# Reading side-chain swaps in a nanobody against Group-specific protein

The target is Group-specific protein: MQTVEDYLSFLHTKGFKLSEEAQGFIMFGQGYTGASDGIVNAAIEATIKHQLQFDGSYFVALLERLKEEEITDKKSAKAFMRKLQA

The starting binder is a nanobody, numbered sequentially along its chain: QVQLQESGGGLVQAGGSLRLSCTTSGFTFSTSTLSWFRQAPGEEREFVGAIIVRLGLADYADSVKGRFTISRDNAKNTFYLQMNSLKTEDTAVYYCAKKKDPLLPRYNLSNYYWGQGTQVTVSS

Folding the sequences together gives this model.
């Protein structure tokens, strides 16, 4: 299981350095929605791919939609988010 | 039906401050993601910042972080752009906008309903 902290470190090693503001949005979004680390990491990845950068308002909206859809596992979350990209 | 109207633009000296307002109607304000964009002459309209109204959470373009603040007043269906430490490069027509769906790309301008724009001119 990859924690949010581990995933952010991984992104940093790939040259994707998220600002303290972006990290604040991530922590807020996770606490606000109760999303697991897997869901949060999938949402971070989708946000960056969809928006070509980290977009805090999109990220929070995505977590809210996943909660609204009662999606609680990473595989289902990725499938849902893949449909958004289509 | 969706309406957005900016106000508060004007002439201001560099280093000064200005507060823009955007009054809205025709949609549920509290569940919206609302944005400010700006367009300088001969340039494409660019993102300034956005607010998740229900949460009061805002994010900003790098060029304005630390200088601009977005806030809202739910009772008046109005959100604001407080612009501090203004620079001549901030000179532009400022637009408020409503994203048609929060899960649409920020960079596609057709994803928004637009206000009329208000001119901000920063003189040196």
């Amino acid at each position: 299981m990859q924690t949010v902290e581990d995933y952010l470190s991984f992104l940093h090693t790939k040259g994707f350095k998220l600002s303290e503001e972006a990290q604040g949005f991530i922590m807020f979004g996770q606490g606000y929605t109760g999303a697991s680390d897997g869901i949060v990491n999938a949402a971070i990845e989708a946000t960056i791919k969809h928006q070509l950068q980290f977009d805090g308002s999109y990220f929070v909206a995505l977590l809210e939609r996943l909660k609204e859809e009662e999606i609680t596992d990473k595989k289902s979350a990725k499938a849902f988010m893949r449909k958004l990209q289509a | 039906q969706v309406q957005l109207q900016e106000s508060g633009g004007g002439l201001v000296q560099a280093g000064g401050s200005l507060r823009l307002s955007c009054t809205t109607s025709g949609f549920t304000f509290s569940t919206s993601t609302l944005s400010w964009f700006r367009q300088a002459p001969g340039e494409e309209r660019e993102f300034v910042g956005a607010i998740i109204v229900r949460l009061g959470l805002a994010d900003y373009a790098d060029s304005v972080k630390g200088r601009f603040t977005i806030s809202r007043d739910n009772a008046k269906n109005t959100f604001y752009l407080q612009m501090n430490s203004l620079k001549t490069e901030d000179t532009a027509v400022y637009y408020c906008a409503k994203k048609k769906d929060p899960l649409l790309p920020r960079y596609n301008l057709s994803n928004y309903y637009w206000g009329q724009g208000t001119q901000v001119t920063v003189s040196s």

All structures and binding effects described here are computed, not measured.

## 1. Mutant p.Leu55Pro

Is the predicted effect of p.Leu55Pro on affinity enhancing, neutral or detrimental?

Enhancing. In the binder's CDR2 loop, Leu55 rests against target Phe28 and Tyr32. Proline keeps only Phe28, but binder Arg54 takes over at Tyr32, Ile52 reaches target Phe25, and Thr33 meets target Ser57. Binder Asp59 loses a hydrogen bond to target Gly56. Proline's compact, rigid ring may help its neighbours settle. This becomes the best design so far.

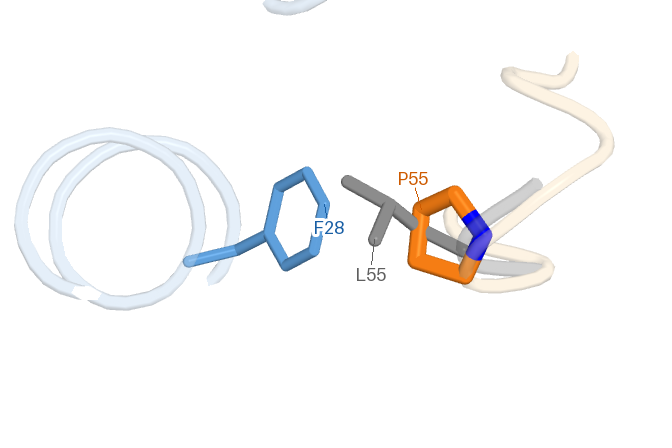
The p.Leu55Pro swap beside target Phe28, with the old binder laid onto the new pose (old side chain gray, new orange, target residues blue). Dashes in these pictures mark polar contacts in a single prediction; the text counts only contacts that most of the models share.

## 2. Mutant p.Leu57Ile

True or false: relative to the best design so far, p.Leu57Ile is predicted to favor binding?

False; it is expected to disfavor binding. Either CDR2 side chain contacts target Phe25 and Phe28. Elsewhere, gains include a salt bridge from binder Asp101 to target Arg65, while binder Thr33 and Ile52 lose their newly made contacts. Branching nearer the backbone may shift the loop's fit. Leu57 stays.

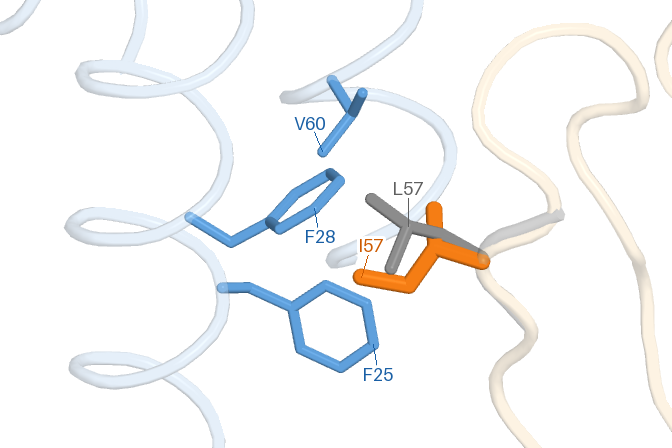
The p.Leu57Ile swap near target Phe25, Phe28 and Val60, with the old binder laid onto the new pose.

## 3. Mutant p.Leu104Gly with p.Pro105Asn

Are p.Leu104Gly and p.Pro105Asn together likely to harm binding?

No, they are predicted to help. Before and after, these CDR3 positions only graze the target around His50, Gln51 and Tyr58. Binder Ile52 gains target Phe28, while the losses include binder Lys65's salt bridge to target Glu21. The contacts offer no clear explanation, and neither swap can be credited alone. Both are carried forward.

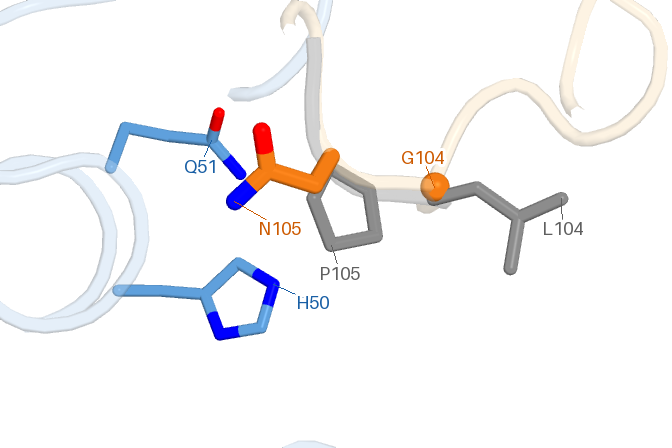
The p.Pro105Asn and p.Leu104Gly swaps near target His50 and Gln51.

## 4. Mutant p.Leu57Trp

How would you classify the modelled effect of p.Leu57Trp on affinity: enhancing, neutral or detrimental?

Strongly detrimental. Binder Leu57 lies against target Phe25 and Phe28, whereas the tryptophan mutant cannot be placed reliably on the target. Although aromatic rings often pair well, the indole is probably too bulky here. The swap is dropped.

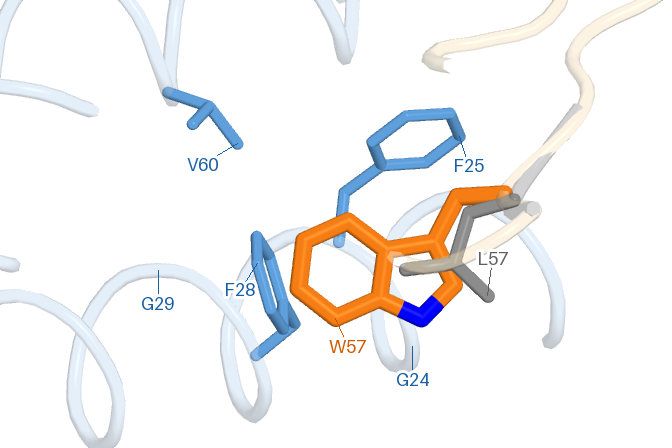
The p.Leu57Trp mutant laid onto the earlier pose, near target Gly24, Phe25, Phe28, Gly29 and Val60.

## 5. Mutant p.Thr33Lys

True or false: p.Thr33Lys is expected to improve binding over the best design so far?

False; predicted binding weakens. In CDR1, Thr33 touches target Ser57. Lysine keeps that contact, reaches target Ala61 and forms a salt bridge with Glu64. These gains do not explain the result, though confining a flexible, charged side chain may cost more than it returns. Thr33 remains.

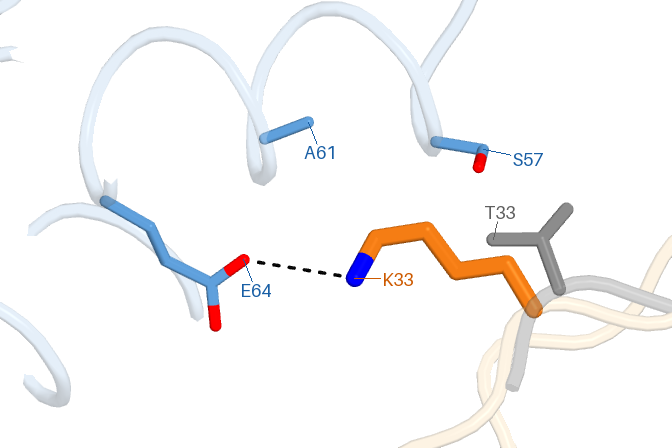
The p.Thr33Lys swap with target Ser57, Ala61 and Glu64.

## 6. Mutant p.Ala58Tyr with p.Gly104Asn

Is combining p.Ala58Tyr with p.Gly104Asn likely to harm binding?

Yes, the predicted harm is large. Ala58 in CDR2 skims target Glu21 and Phe25, and Gly104 in CDR3 skims target Gln51 and Tyr58. The mutant yields no trustworthy bound arrangement. One or both positions may lack room for a larger residue, and neither swap is kept.

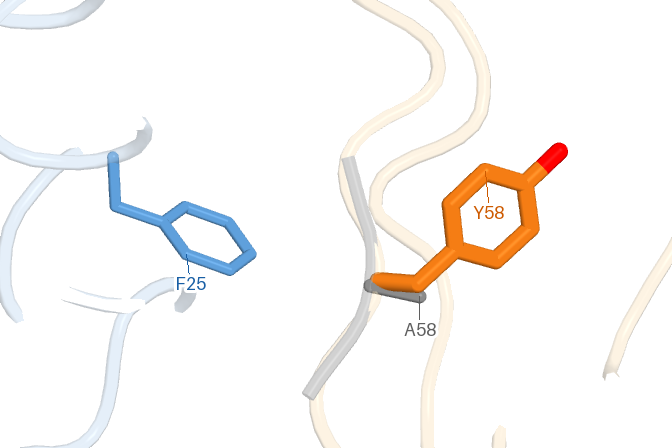
The p.Ala58Tyr swap beside target Phe25.

## 7. Mutant p.Ala58Phe with p.Pro105Asn's position changed to histidine (p.Asn105His)

Are p.Ala58Phe and p.Asn105His together enhancing, neutral or detrimental for computed affinity?

Strongly detrimental. Binder Phe58 engages the target no more than alanine does, while His105 sits closer against target His50 and Gln51 than asparagine. Polar links appear elsewhere, but binder Thr33, Ile52 and Arg54 lose target Ser57, Phe28 and Tyr32, respectively. Gains at the edge may come at the expense of central packing. The pair is set aside.

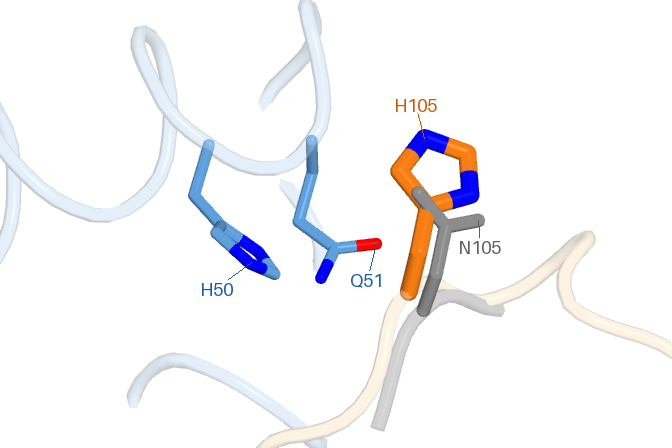
The p.Asn105His swap with target His50 and Gln51.

## 8. Mutant p.Asp59Tyr

True or false: in the model, p.Asp59Tyr would favor binding?

False; it is predicted to disfavor binding sharply. Asp59 in CDR2 lies near the like charge of target Asp55, but it also contacts target Phe25 and, in the best design so far, hydrogen-bonds to the Gly56 backbone. With tyrosine, no dependable complex emerges. A short hydrogen-bond acceptor may be worth the repulsion, and Asp59 stays.

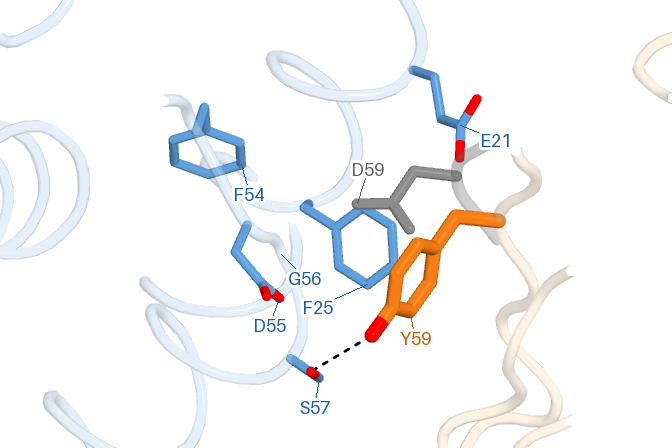
The p.Asp59Tyr swap among target Glu21, Phe25 and Phe54 through Ser57.

## 9. Mutant p.Pro55Tyr

Is p.Pro55Tyr likely to be harmful to binding?

Yes, it is predicted to be very harmful. Binder Pro55 touches only target Phe28; tyrosine adds Tyr32, Val60 and a hydrogen bond to Glu64. However, binder Ile52 loses target Phe28, and Arg54 loses target Tyr32. The large ring seems to win its contacts by displacing its neighbours. Proline is retained.

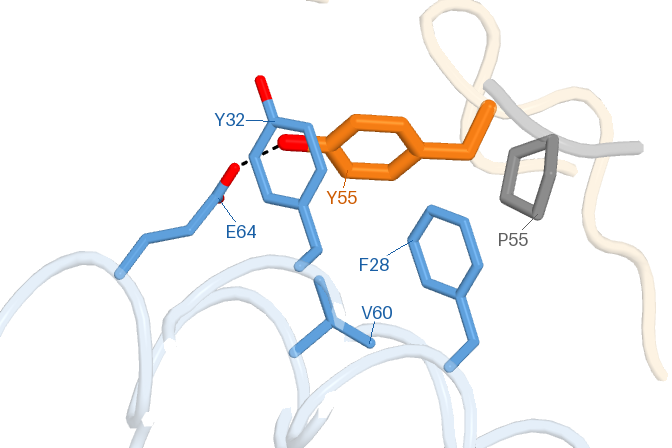
The p.Pro55Tyr swap with target Phe28, Tyr32, Val60 and Glu64.

## 10. Mutant p.Ile52Leu

Would you class p.Ile52Leu as enhancing, neutral or detrimental for predicted affinity?

Enhancing. At this CDR2 position, both residues nestle among target Phe25, Phe28, Ser57 and Val60, but with leucine, binder Arg54 also reaches Phe28. Moving the branch away from the backbone may refine the fit to this largely nonpolar patch without adding volume. Leu52 joins the best design so far.

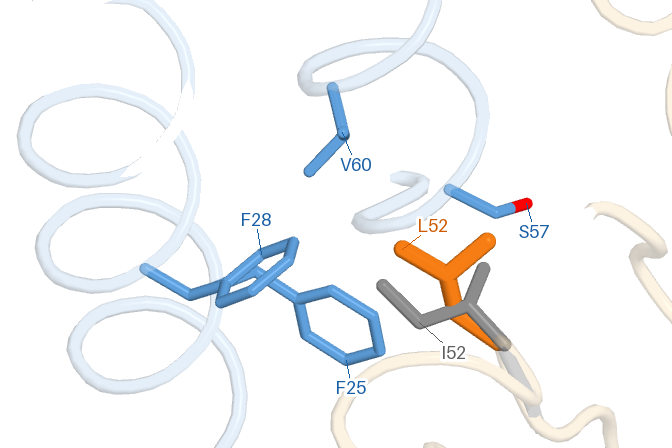
The p.Ile52Leu swap among target Phe25, Phe28, Ser57 and Val60.

## 11. Mutant p.Leu103Trp with p.Tyr107Gln

True or false: p.Leu103Trp plus p.Tyr107Gln is predicted to strengthen binding?

False; modelled binding is much weaker. In CDR3, Trp103 meets the same target residues as leucine: Tyr58, Ala61, Leu62, Arg65 and Leu84. Binder Gln107 lacks tyrosine's hydrogen bond to target Gln53 and finds no lasting replacement. Crowding, the missing bond or both could be responsible. Neither swap is kept.

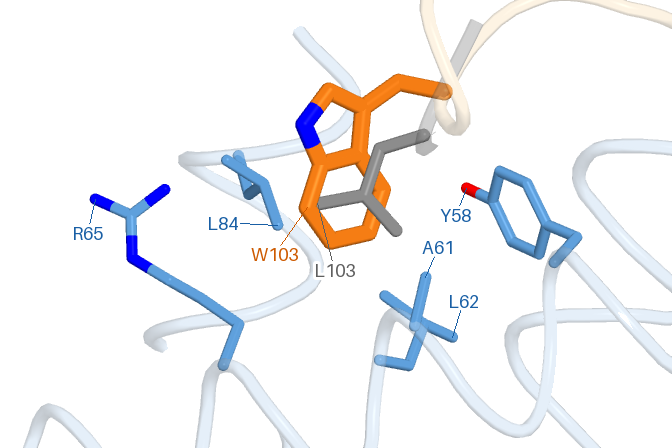
The p.Leu103Trp swap among target Tyr58, Ala61, Leu62, Arg65 and Leu84.

## 12. Mutant p.Pro55Tyr with p.Asn111Tyr

Is binding likely to suffer when p.Pro55Tyr accompanies p.Asn111Tyr?

Yes, a large loss is predicted. Binder Tyr55 again hydrogen-bonds to target Glu64, while binder Leu52 separates from target Phe25 and Phe28. Position 111 in CDR3 makes no stable contact with either side chain. The pattern resembles p.Pro55Tyr alone, again suggesting disturbed CDR2 packing. Both swaps are dropped.

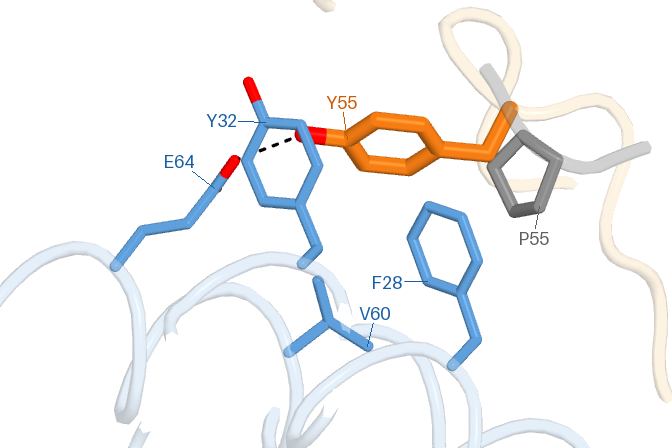
The p.Pro55Tyr swap beside target Phe28, Tyr32, Val60 and Glu64.

## 13. Mutant p.Asp59Gly with p.Gly104Lys

Enhancing, neutral or detrimental: what do p.Asp59Gly and p.Gly104Lys mean for modelled affinity?

They are strongly detrimental. Binder Gly59 gives up aspartate's bond to target Gly56 and its snug contact with Phe25. Binder Lys104 remains peripheral, and Lys99 loses its salt bridge to target Asp55. Any relief from charge repulsion appears outweighed, though the swaps' effects cannot be separated. Neither is carried forward.

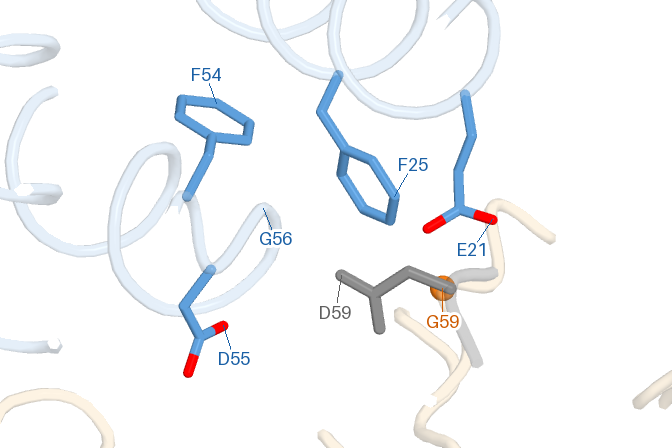
The p.Asp59Gly swap near target Glu21, Phe25, Phe54, Asp55 and Gly56.

## 14. Mutant p.Asp59Met with p.Leu103Ser

True or false: p.Asp59Met with p.Leu103Ser is expected to favor binding?

False; predicted binding falls steeply, and the binder's placement becomes uncertain. Methionine removes the carboxylate that bonds to target Gly56, while serine puts a small polar group where leucine covers the target's patch around Leu62 and Leu84. Either could undermine an anchor, and the pair is rejected.

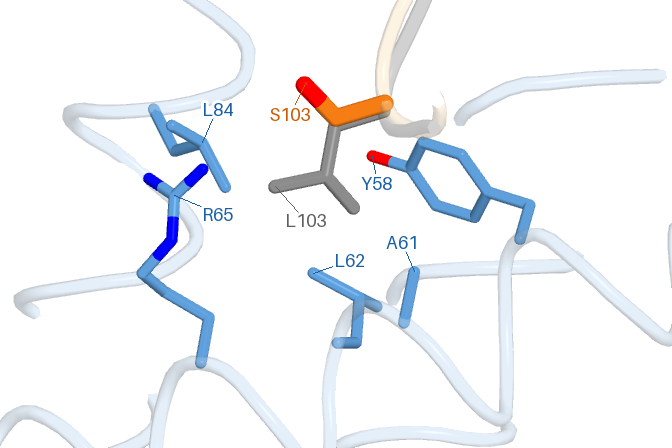
The p.Leu103Ser swap, with the mutant laid onto the earlier pose, near target Tyr58, Ala61, Leu62, Arg65 and Leu84.

## 15. Mutant p.Pro55Arg with p.Tyr107Gly

Are p.Pro55Arg and p.Tyr107Gly likely to harm binding?

Yes, they are predicted to be harmful. Binder Arg55 keeps proline's contact with target Phe28, but Gly107 cannot make tyrosine's hydrogen bond to target Gln53. Binder Leu52 also loses target Ser57. The missing bond or looser loops may account for the decline. Pro55 and Tyr107 stay.

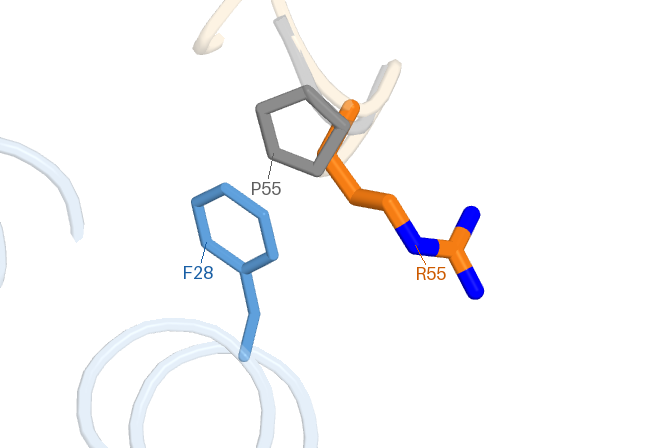
The p.Pro55Arg swap beside target Phe28.

## 16. Mutant p.Leu52Phe with p.Leu57Met

Is the computed effect of p.Leu52Phe with p.Leu57Met on affinity enhancing, neutral or detrimental?

Strongly detrimental. Binder Phe52 holds target Phe28 and Val60 but loses Phe25 and Ser57, while binder Met57 adds target Gly24 to leucine's contacts. Binder Asp59 detaches from target Phe25 and Gly56. Both replacements are hydrophobic, which suggests that shape matters as well. The leucines are retained.

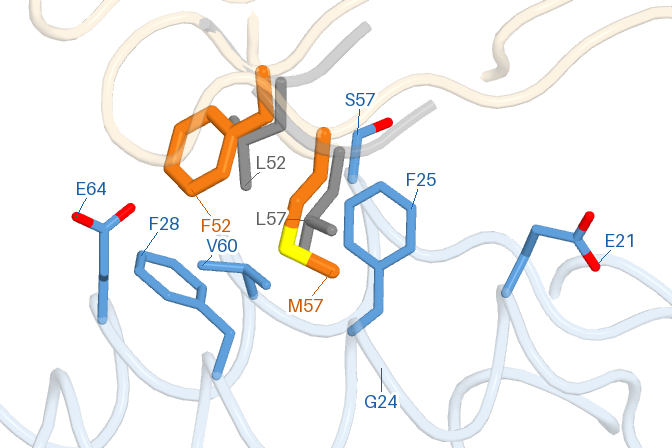
The p.Leu52Phe and p.Leu57Met swaps with target residues including Gly24, Phe25, Phe28, Ser57 and Val60.

## 17. Mutant p.Leu103Glu

True or false: p.Leu103Glu is predicted to bind better than the best design so far?

False; it is expected to bind far worse. Glutamate forms a salt bridge with target Arg65 and still touches Ala61 and Leu84, but loses Tyr58 and Leu62. The ion pair probably cannot repay the cost of putting a charge in this largely nonpolar site. Binder Leu103 stays.

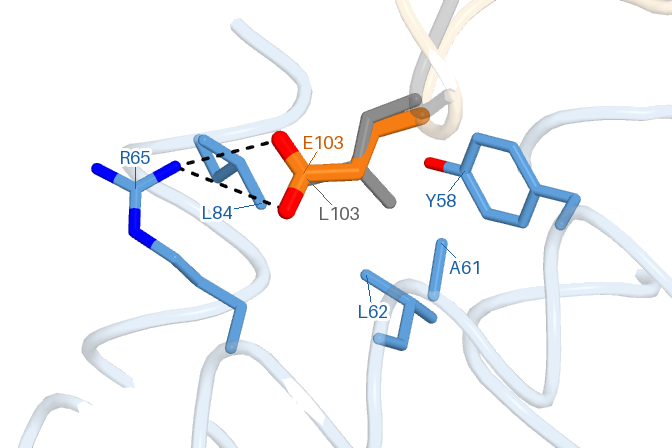
The p.Leu103Glu swap among target Tyr58, Ala61, Leu62, Arg65 and Leu84.

## 18. Mutant p.Arg106Lys

Is p.Arg106Lys likely to harm binding?

Yes, predicted binding declines. In CDR3, lysine preserves arginine's salt bridge to target Asp55, and its backbone gains a hydrogen bond to target Gln51. Yet binder Lys99, Asp59 and Leu52 lose their links to target Asp55, Gly56 and Ser57, respectively. Arginine's broader charged group may better support this network. Arg106 is kept.

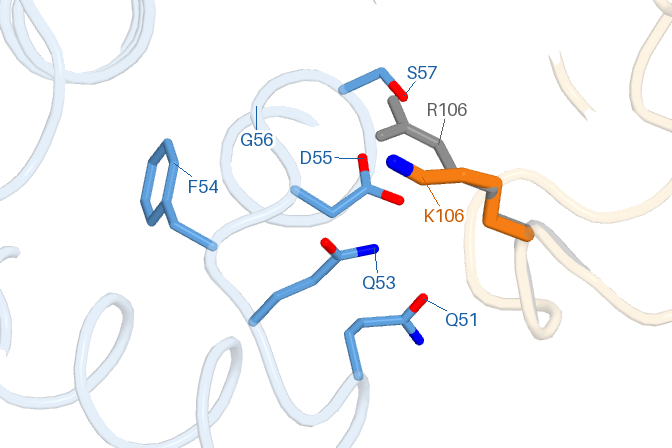
The p.Arg106Lys swap near target Gln51 and Gln53 through Ser57.

## What this target wants from a binder

The best design overall carries p.Ile52Leu, p.Leu55Pro, p.Leu104Gly and p.Pro105Asn. It is predicted to bind far better than the starting nanobody, and its interface is modelled with confidence.

Its sequence is: QVQLQESGGGLVQAGGSLRLSCTTSGFTFSTSTLSWFRQAPGEEREFVGAILVRPGLADYADSVKGRFTISRDNAKNTFYLQMNSLKTEDTAVYYCAKKKDPLGNRYNLSNYYWGQGTQVTVSS

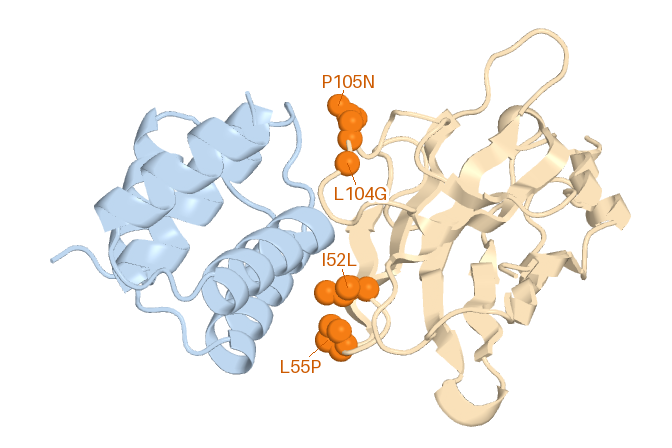
The whole final complex, with the target pale blue, the binder pale orange and side chains that differ from the start as orange spheres.

The predictions favor medium-sized aliphatic side chains on the target's nonpolar helical surfaces. Binder Leu52 and Leu57 cover target Phe25 and Phe28, helped by compact Pro55 and by Arg54, which also hydrogen-bonds to target Tyr32. Binder Leu103 occupies the patch formed by target Tyr58, Ala61, Leu62, Arg65 and Leu84.

Around these anchors, the favored binder keeps Asp59 bonded to the backbone of target Gly56, positive Lys99 and Arg106 paired with target Asp55, Tyr107 bonded to target Gln53, and small Thr33 against target Ser57. The benefit of binder Gly104 and Asn105 is seen only as a pair.

The predictions argue against large aromatics at binder positions 55, 57 and 59, a negative charge at 103, and even the conservative swaps p.Leu57Ile and p.Arg106Lys. Aromatics at 52, 58 and 103 also fare poorly, though only tested alongside other swaps. An added salt bridge or hydrogen bond is not enough by itself: predicted binding often drops when the new contact comes with a loss of existing packing.